The target is the flagellar assembly factor FliW from Syntrophomonadaceae.

Target sequence: MQLQTAILGEINIDENYIINFPEAIPGFPGENKFVLIPLDDNSPFYYLQSVKTKDLCLIVADPFTFFIDYEIDLDEESLQKLEIIDETTNFTLYCILTIPEDFKKTTANLLGPVIINWDKKIGLQFIAQNSDYTTKHFIFPPSKSENLTAAREGL

Starting antibody Fv, with its heavy chain (HC) and light chain (LC) each numbered sequentially: VH: QVQLLESGGGLVQPGGSLRLSCAASGFTFSNYAMSWVRQAPGKGLEWVSGIIDYVSRTYYADSVKGRFTISRDNSKNTLYLQMNSLRAEDTAVYYCARNVDPLDARSPLDYWGQGTLVTVSS VL: QSVLTQPPSASGTPGQRVTISCSGSSSDVNIGYLSWYQQLPGTAPKLLIYKKLSHLSGVPDRFSGSKSGTSASLAISGLQSEDEADYYCSAGDSSENRRVFGGGTKLTVL

Predicted starting complex, target first:
């Protein structure tokens, strides 16, 4: 199927990879269908592109790439909505990124991951309760970013 | 239940060819990236190749690039590894494995087959 | 080339806590998708640590992972005789577009 996107233009996608969001992602009412598209071959980042709205595209990443200790506890309601039956159900977590003008200050929303059941093609944004996680965790090391900035300024 | 069953291993002479197969069951095969990993006798694990169907991408370790070809047939729930120009150092147990991220063949491997032995010897 | 270094062996007695280390060869290497695998004698590897959904992990709580910089650790608390196996850390190597495994650690339960 052909899909209109603002970022990639017109692209061909396999309809089997359309992910249904029965409950729309908060802030995006009426957006019930998305596709994940890799940013490039070597990137841990993905476009989460609306099927309906060409200008709606979120940037997401696998949180475990940047946060190995990341832990989220799904409640029974969320498990039922996602149709996650047991540990054999194939599901993945993605964190939504906020990418500012200085990309080294990119943050990840670890409080509200997007969870996808790939067996059923069902997605949901889960908002954790009673969590120390926030919506703005840096994905790049501050000391490495500070060193690069200091080196440039010292020239 | 997720099951991966490798076949096609055996004894082959250097310079020869062999095709490995991996039969998948218990999951929707077309939803997953897949990999091959090998283990030489008494040695550690070495990732060999990966395939993503969604974007038609294949990946290879430098040690096999140009000699091995990964492919899949989603209608038969089967992963393949065509091995050409085989060398003695290709002797290993070859495992079929499923990637946790259907969009990234470098992602971790959550289910493994039992492996099939390939011996390259004159 | 990224290299993941593990001690070749580790040991403990039943009930103890054992830690297996894994370190990258350089702080400039972008190592993603860090994971741990258990290989029991004569069997295929099994994924132990990658995602921690405490409700759905399928891995006993006594196995835990941690990471600091380019170093990672697998901890096994309440050591049991069936934990005797080879343990591998693994990461994706974006600079080489491939997955890398550590050399493995043979854990002996005394």
């Amino acid at each position: 199927m052909q899909l209109q996107t603002a970022i990639l233009g017109e692209i061909n996608i396999d309809e089997n990879y359309i992910i249904n969001f029965p409950e729309a992602i908060p802030g995006f009412p009426g957006e019930n269908k998305f596709v994940l598209i890799p940013l490039d071959d070597n990137s841990p980042f993905y476009y989460l592109q609306s099927v309906k709205t060409k200008d709606l595209c979120l940037i997401v990443a696998d949180p475990f790439t940047f946060f190995i200790d990341y832990e989220i506890d799904l409640d029974e309601e969320s498990l039922q909505k996602l149709e996650i039956i047991d540990e054999t159900t194939n599901f993945t977590l993605y964190c939504i990124l906020t990418i500012p003008e200085d990309f080294k200050k990119t943050t990840a929303n670890l409080l509200g991951p997007v969870i996808i059941n790939w067996d059923k093609k069902i997605g949901l944004q889960f908002i954790a309760q009673n969590s120390d996680y926030t919506t703005k965790h840096f994905i790049f090391p501050p000391s490495k970013s500070e060193n690069l900035t200091a080196a440039r300024e010292g020239l | 239940q997720v099951q991966l069953l490798e076949s096609g291993g055996g004894l082959v002479q250097p310079g020869g060819s062999l095709r490995l197969s991996c039969a998948a069951s218990g999951f929707t095969f077309s939803n997953y990236a897949m990999s091959w990993v090998r283990q030489a006798p008494g040695k550690g694990l070495e990732w060999v190749s990966g395939i993503i169907d969604y974007v038609s991408r294949t990946y290879y370790a430098d040690s096999v690039k140009g000699r091995f070809t990964i492919s899949r047939d989603n209608s038969k729930n089967t992963l393949y590894l065509q091995m050409n120009s085989l060398r003695a150092e290709d002797t290993a147990v070859y495992y079929c494995a499923r990637n946790v991220d259907p969009l990234d063949a470098r992602s971790p491997l959550d289910y493994w087959g039992q492996g099939t032995l390939v011996t390259v010897s004159s | 080339q990224s290299v993941l270094t593990q001690p070749p062996s580790a040991s403990g007695t039943p009930g103890q806590r054992v830690t297996i280390s894994c370190s990258g060869s350089s702080s400039d290497v972008n190592i993603g998708y860090l994971s741990w695998y258990q290989q029991l004698p004569g069997t295929a590897p099994k994924l132990l640590i990658y995602k921690k959904l405490s409700h759905l992990s399928g891995v006993p709580d006594r196995f835990s992972g941690s990471k600091s910089g380019t170093s990672a650790s697998l901890a096994i608390s309440g050591l049991q005789s069936e934990d005797e196996a080879d343990y591998y850390c693994s990461a994706g190597d974006s600079s080489e577009n491939r997955r890398v495994f550590g050399g493995g650690t043979k854990l002996t339960v005394l």

All structures and binding outcomes here are computed predictions, not measurements.

The first mutant changes HC valine 55 to threonine, LC isoleucine 31 to leucine and LC serine 94 to leucine. The valine rests on target Pro38, the isoleucine has no lasting target contact, and the serine, in CDR-L3, grazes target Asn42. The mutant ranks higher and becomes the working design. LC Leu94 reaches target Pro44 while the other two positions keep their roles, and HC Asp101 loses a hydrogen bond to target Tyr46. The added nonpolar contact may help, but no substitution is isolated.

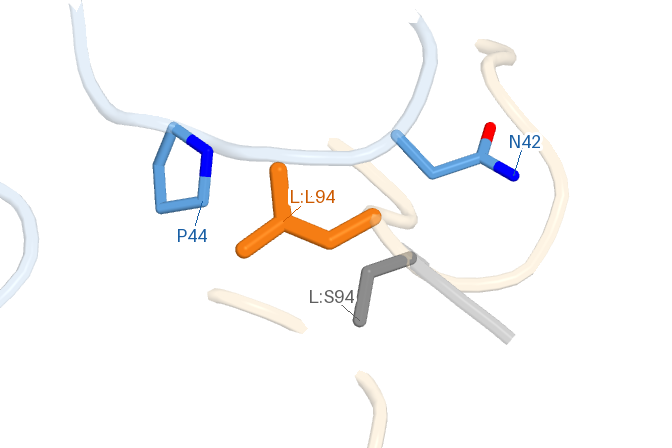
LC serine 94 to leucine beside target Asn42 and Pro44, with the old side chain gray, the new one orange and target residues blue. Only one of the repeated predictions is pictured each time, with dashes for its possible hydrogen bonds; a bond that most other predictions lack is treated as absent in the text.

LC asparagine 30 to phenylalanine alters a CDR-L1 residue with no stable target partner. Predicted affinity is about the same, and the working design stays. The ring settles against target Thr65, apparently adding little.

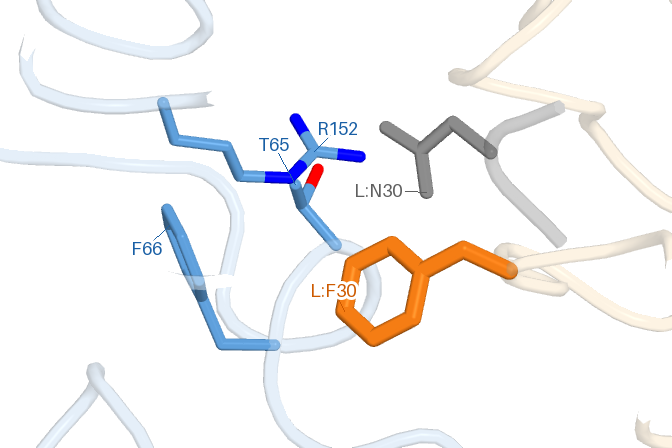
LC asparagine 30 to phenylalanine near target Thr65 and Phe66.

HC arginine 57 to histidine comes with LC serine 57 to arginine and LC leucine 94 to glutamate. The original arginine forms a salt bridge with target Asp41, the serine brushes target Glu87, and the leucine covers target Pro44. This mutant ranks far lower and is dropped. It cannot be placed reliably on the target, so its contacts are unknown. Giving up a salt bridge while putting charge on a nonpolar contact is a plausible cause.

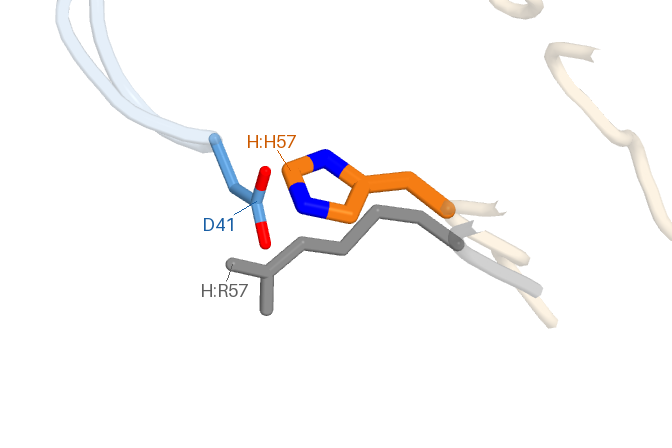
HC arginine 57 to histidine, with target Asp41.

HC arginine 98 to serine shortens a CDR-H3 side chain that just reaches target Asn90. The change is computed to be neutral and is not kept. Serine makes no lasting contact, suggesting that the light touch contributes little in this design.

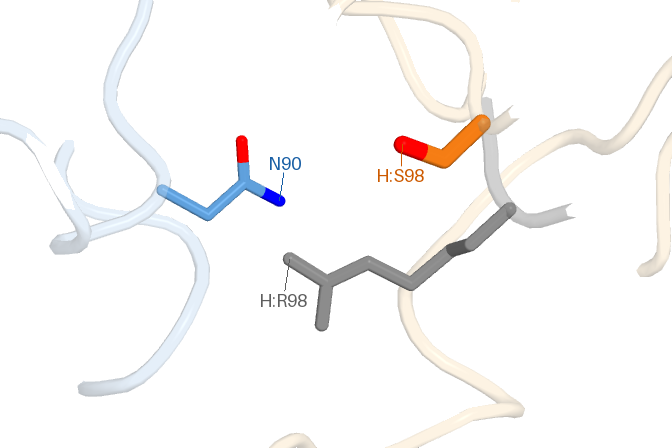
HC arginine 98 to serine near target Asn90.

In CDR-H2, HC aspartate 53 to alanine is paired with HC tyrosine 54 to arginine. The aspartate hydrogen bonds to target Tyr17, while the tyrosine lies against that residue and bonds to the backbone of target Leu36. The pair is predicted to diminish binding and is set aside. Both hydrogen bonds vanish, though arginine still meets Tyr17 and alanine skims it. A flexible cation may suit this spot less than a ring, but the two effects cannot be separated.

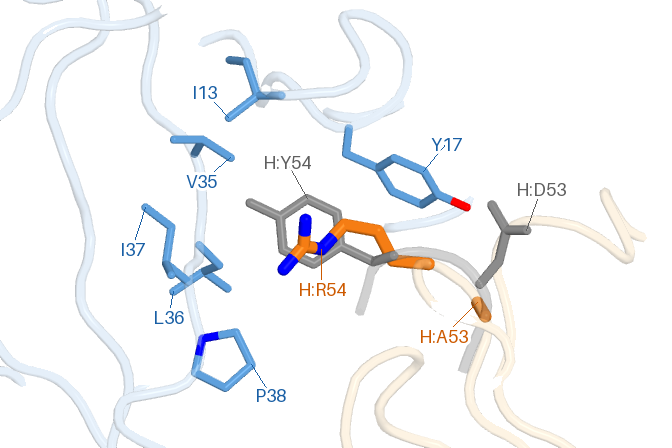
HC aspartate 53 to alanine and tyrosine 54 to arginine around target Tyr17 and Leu36.

LC asparagine 97 to threonine replaces a CDR-L3 residue that leans on target Asn42 and hydrogen bonds to it. The ranking hardly moves, so asparagine stays. Threonine preserves the bond, and its hydroxyl probably stands in for the amide.

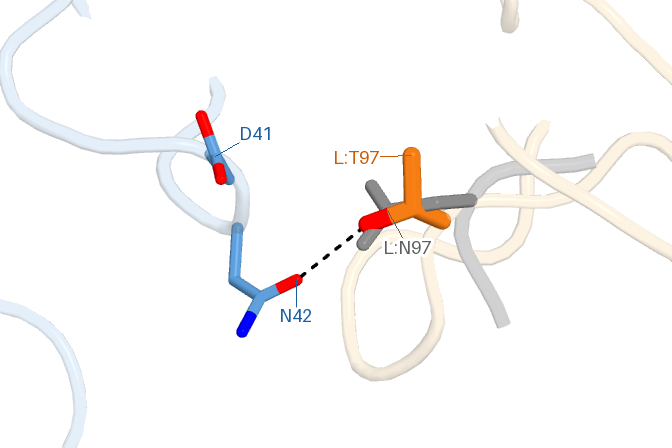
LC asparagine 97 to threonine beside target Asp41 and Asn42.

The next mutant changes HC tyrosine 54 to arginine, HC leucine 103 to tyrosine and HC tyrosine 111 to phenylalanine. HC Tyr54 contacts target Tyr17 and Leu36. In CDR-H3, HC Leu103 nestles among target Leu36, Tyr46 and Trp118, and HC Tyr111 grazes target Thr88. Predicted affinity is lower, and the mutant is discarded. HC Arg54 retains Tyr17, HC Phe111 rests on Thr88, and HC Tyr103 trades Trp118 for target Pro38 and a bond to the Leu36 backbone. Losing the tryptophan contact may matter, as may the arginine, now present in two unfavorable mutants.

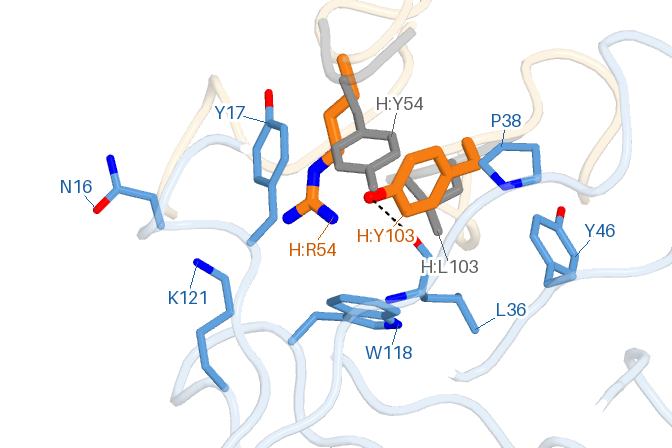
HC leucine 103 to tyrosine and tyrosine 54 to arginine among target Tyr17, Leu36, Tyr46 and Trp118.

HC aspartate 53 to glutamate is combined with LC leucine 53 to isoleucine. The aspartate bonds to target Tyr17, and the leucine, in CDR-L2, touches target Ile72 and Phe91. The combination is predicted to boost binding and becomes the working design. Glutamate only brushes Tyr17, whereas isoleucine adds target Leu74 and Leu93. Its neighbors LC Lys52 and Ser54 gain backbone-to-backbone hydrogen bonds with Ile72. Beta-branched isoleucine may fit the hydrophobic patch better and favor an extended backbone, although the glutamate could also contribute.

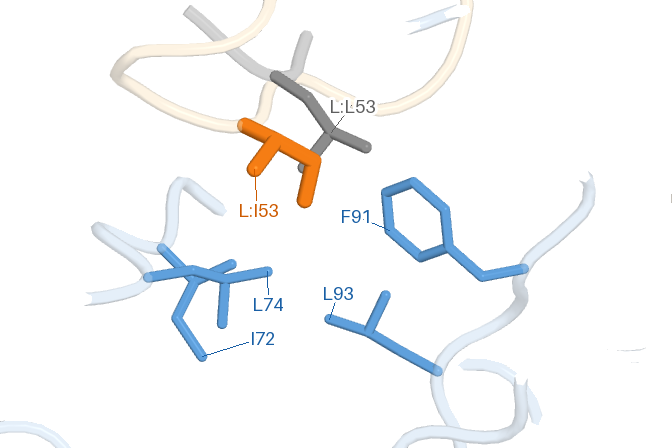
LC leucine 53 to isoleucine among target Ile72, Leu74, Phe91 and Leu93.

HC tyrosine 59 to tryptophan arrives with LC tyrosine 33 to lysine and LC leucine 94 to glutamine. The old residues respectively graze target Asp41, lie against target Asp62 and cover target Pro44. The set is computed to be unfavorable and is not kept. Tryptophan and lysine retain those contacts, but glutamine only skims target Asn42 and Pro44, and LC Lys52 loses its salt bridge to target Glu71. Either loss could contribute.

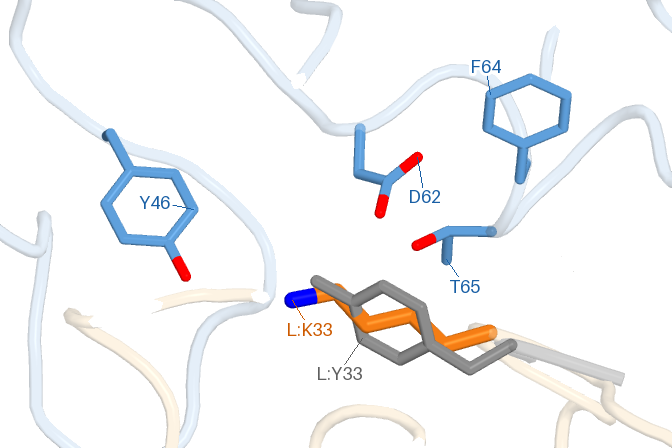
LC tyrosine 33 to lysine near target Asp62, Phe64 and Thr65.

LC tyrosine 33 to aspartate changes only the CDR-L1 ring lying against target Asp62. The mutant ranks lower, so tyrosine stays. Two carboxylates now sit close together and probably repel. LC Tyr50 also loses its hydrogen bond to Asp62, and LC Leu34 comes off target Ile68.

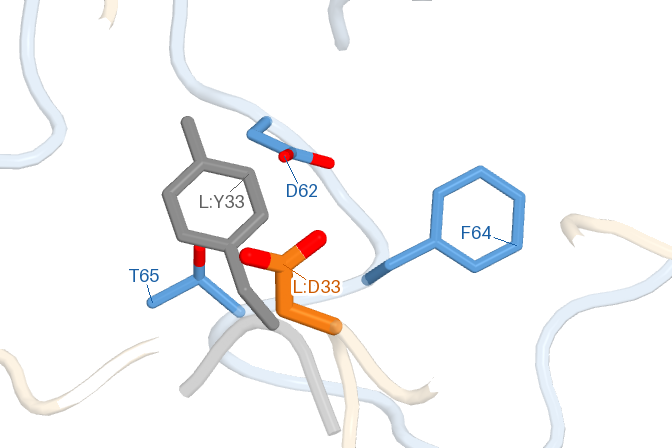
LC tyrosine 33 to aspartate near target Asp62, Phe64 and Thr65.

LC tyrosine 50 to asparagine alters a framework residue that hydrogen bonds to target Asp62 and presses on target Phe64. Predicted affinity is lower, and the substitution is dropped. Asparagine holds neither contact, likely because it is too short. Neighboring LC Lys51 and Lys52 also lose their respective bonds to target Phe91 and Glu71.

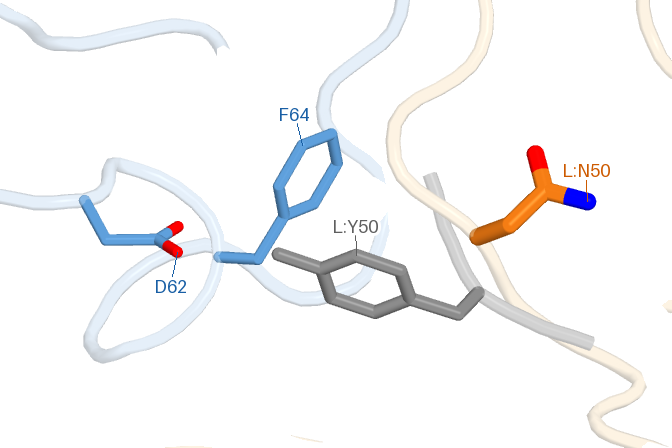
LC tyrosine 50 to asparagine, with target Asp62 and Phe64.

HC tyrosine 32 to serine removes a CDR-H1 ring that hydrogen bonds to target Asn90 and Asp119. It is computed to be favorable and joins the working design. Serine scarcely reaches Asn90, but HC Thr28 gains hydrogen bonds with Asp119, and HC Arg98 bonds to the backbone of target Thr88. Removing bulk may let these residues approach the target more closely.

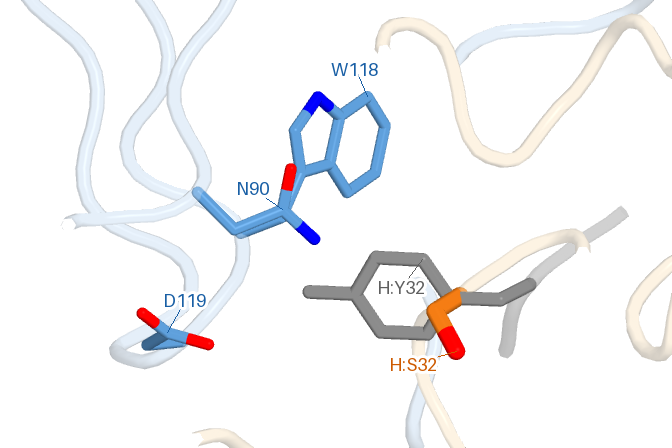
HC tyrosine 32 to serine near target Asn90, Trp118 and Asp119.

Another mutant changes HC threonine 28 to tyrosine, LC isoleucine 53 to leucine and LC asparagine 97 to histidine. The threonine bonds to target Asp119, the isoleucine contacts target Leu74, Phe91 and Leu93, and the asparagine bonds to target Asn42. The mutant is predicted to diminish binding and is set aside. HC Tyr28 touches Asp119 without hydrogen bonds, LC Leu53 exchanges Leu93 for target Ile72, and LC His97 bonds to the backbone of target Asp41. LC Lys52 loses its salt bridge and backbone pairing. Undoing earlier gains at two sites probably explains the drop.

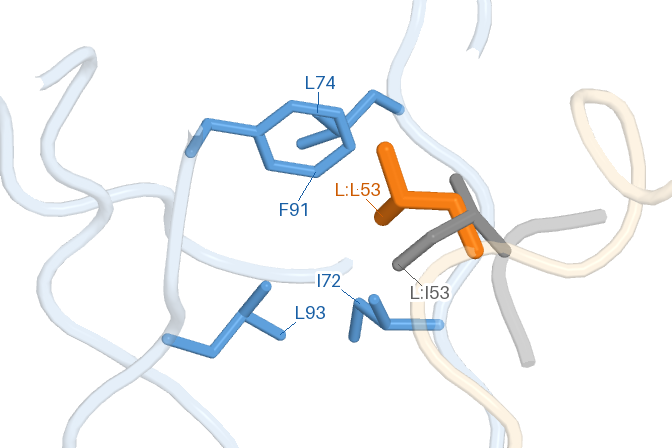
LC isoleucine 53 to leucine among target Ile72, Leu74, Phe91 and Leu93.

HC tyrosine 54 to histidine replaces the ring that touches target Tyr17 and bonds to the target Leu36 backbone. Predicted affinity is higher, and this becomes the working design. Histidine stays against Tyr17 without the hydrogen bond, which therefore seems dispensable. The contacts do not explain the gain.

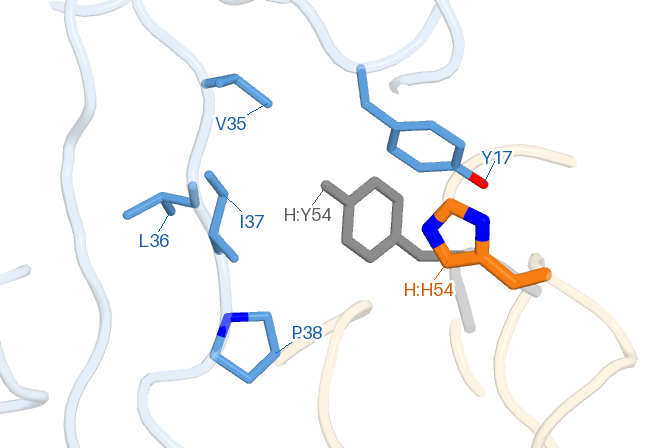
HC tyrosine 54 to histidine beside target Tyr17 and Leu36.

LC asparagine 30 to phenylalanine is paired with LC histidine 55 to arginine. The asparagine has no stable partner, and the histidine, in CDR-L2, hydrogen bonds to target Asp73. The pair ranks lower and is not kept. Phenylalanine grazes target Thr65, while arginine forms a salt bridge with Asp73 and contacts target Leu74 and Asp75. Elsewhere, HC Arg57 loosens against target Asp41 and LC Tyr33 loses its backbone bond to Thr65, so local gains may come at the expense of overall fit.

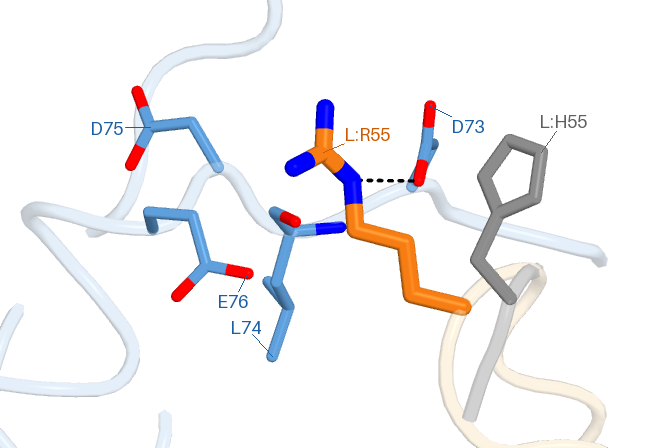
LC histidine 55 to arginine beside target Asp73, Leu74 and Asp75.

The best design overall carries HC Ser32, Glu53, His54 and Thr55 with LC Leu31, Ile53 and Leu94. It ranks far higher than the start, and its interface is predicted with confidence.

Final sequence: VH: QVQLLESGGGLVQPGGSLRLSCAASGFTFSNSAMSWVRQAPGKGLEWVSGIIEHTSRTYYADSVKGRFTISRDNSKNTLYLQMNSLRAEDTAVYYCARNVDPLDARSPLDYWGQGTLVTVSS VL: QSVLTQPPSASGTPGQRVTISCSGSSSDVNLGYLSWYQQLPGTAPKLLIYKKISHLSGVPDRFSGSKSGTSASLAISGLQSEDEADYYCSAGDLSENRRVFGGGTKLTVL

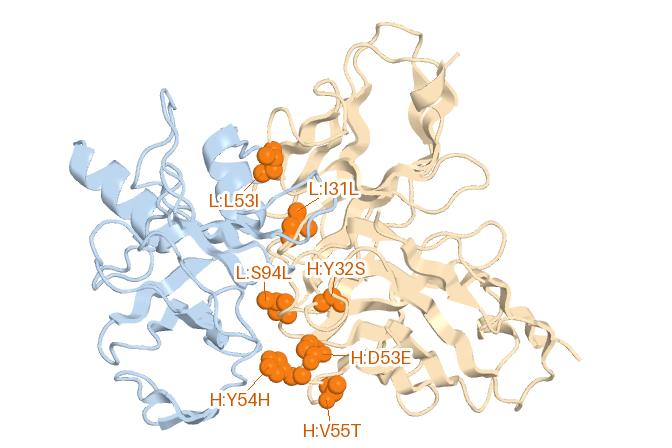
The final complex, with the target pale blue, the binder pale orange and side chains that differ from the start as orange spheres.

The predictions favor aliphatic side chains on FliW's nonpolar patches: LC Ile53 on target Leu74, Phe91 and Leu93, HC Leu103 on target Leu36, Tyr46 and Trp118, and LC Leu94 on target Pro44. They also favor positive partners for target Asp41 and Glu71, supplied by HC Arg57 and LC Lys52, and backbone pairing between CDR-L2 and target Ile72. These preferences are inferred from contacts and combined substitutions.

Single substitutions support tyrosine at LC 33 and LC 50, histidine at HC 54 against target Tyr17, and a small serine at HC 32, which seems to let HC Thr28 bond to target Asp119. The predictions argue against negative charge beside target Asp62 and, less certainly, against arginine at HC 54 or LC 55 and glutamate or glutamine at LC 94. Extra contacts alone do not ensure higher predicted affinity.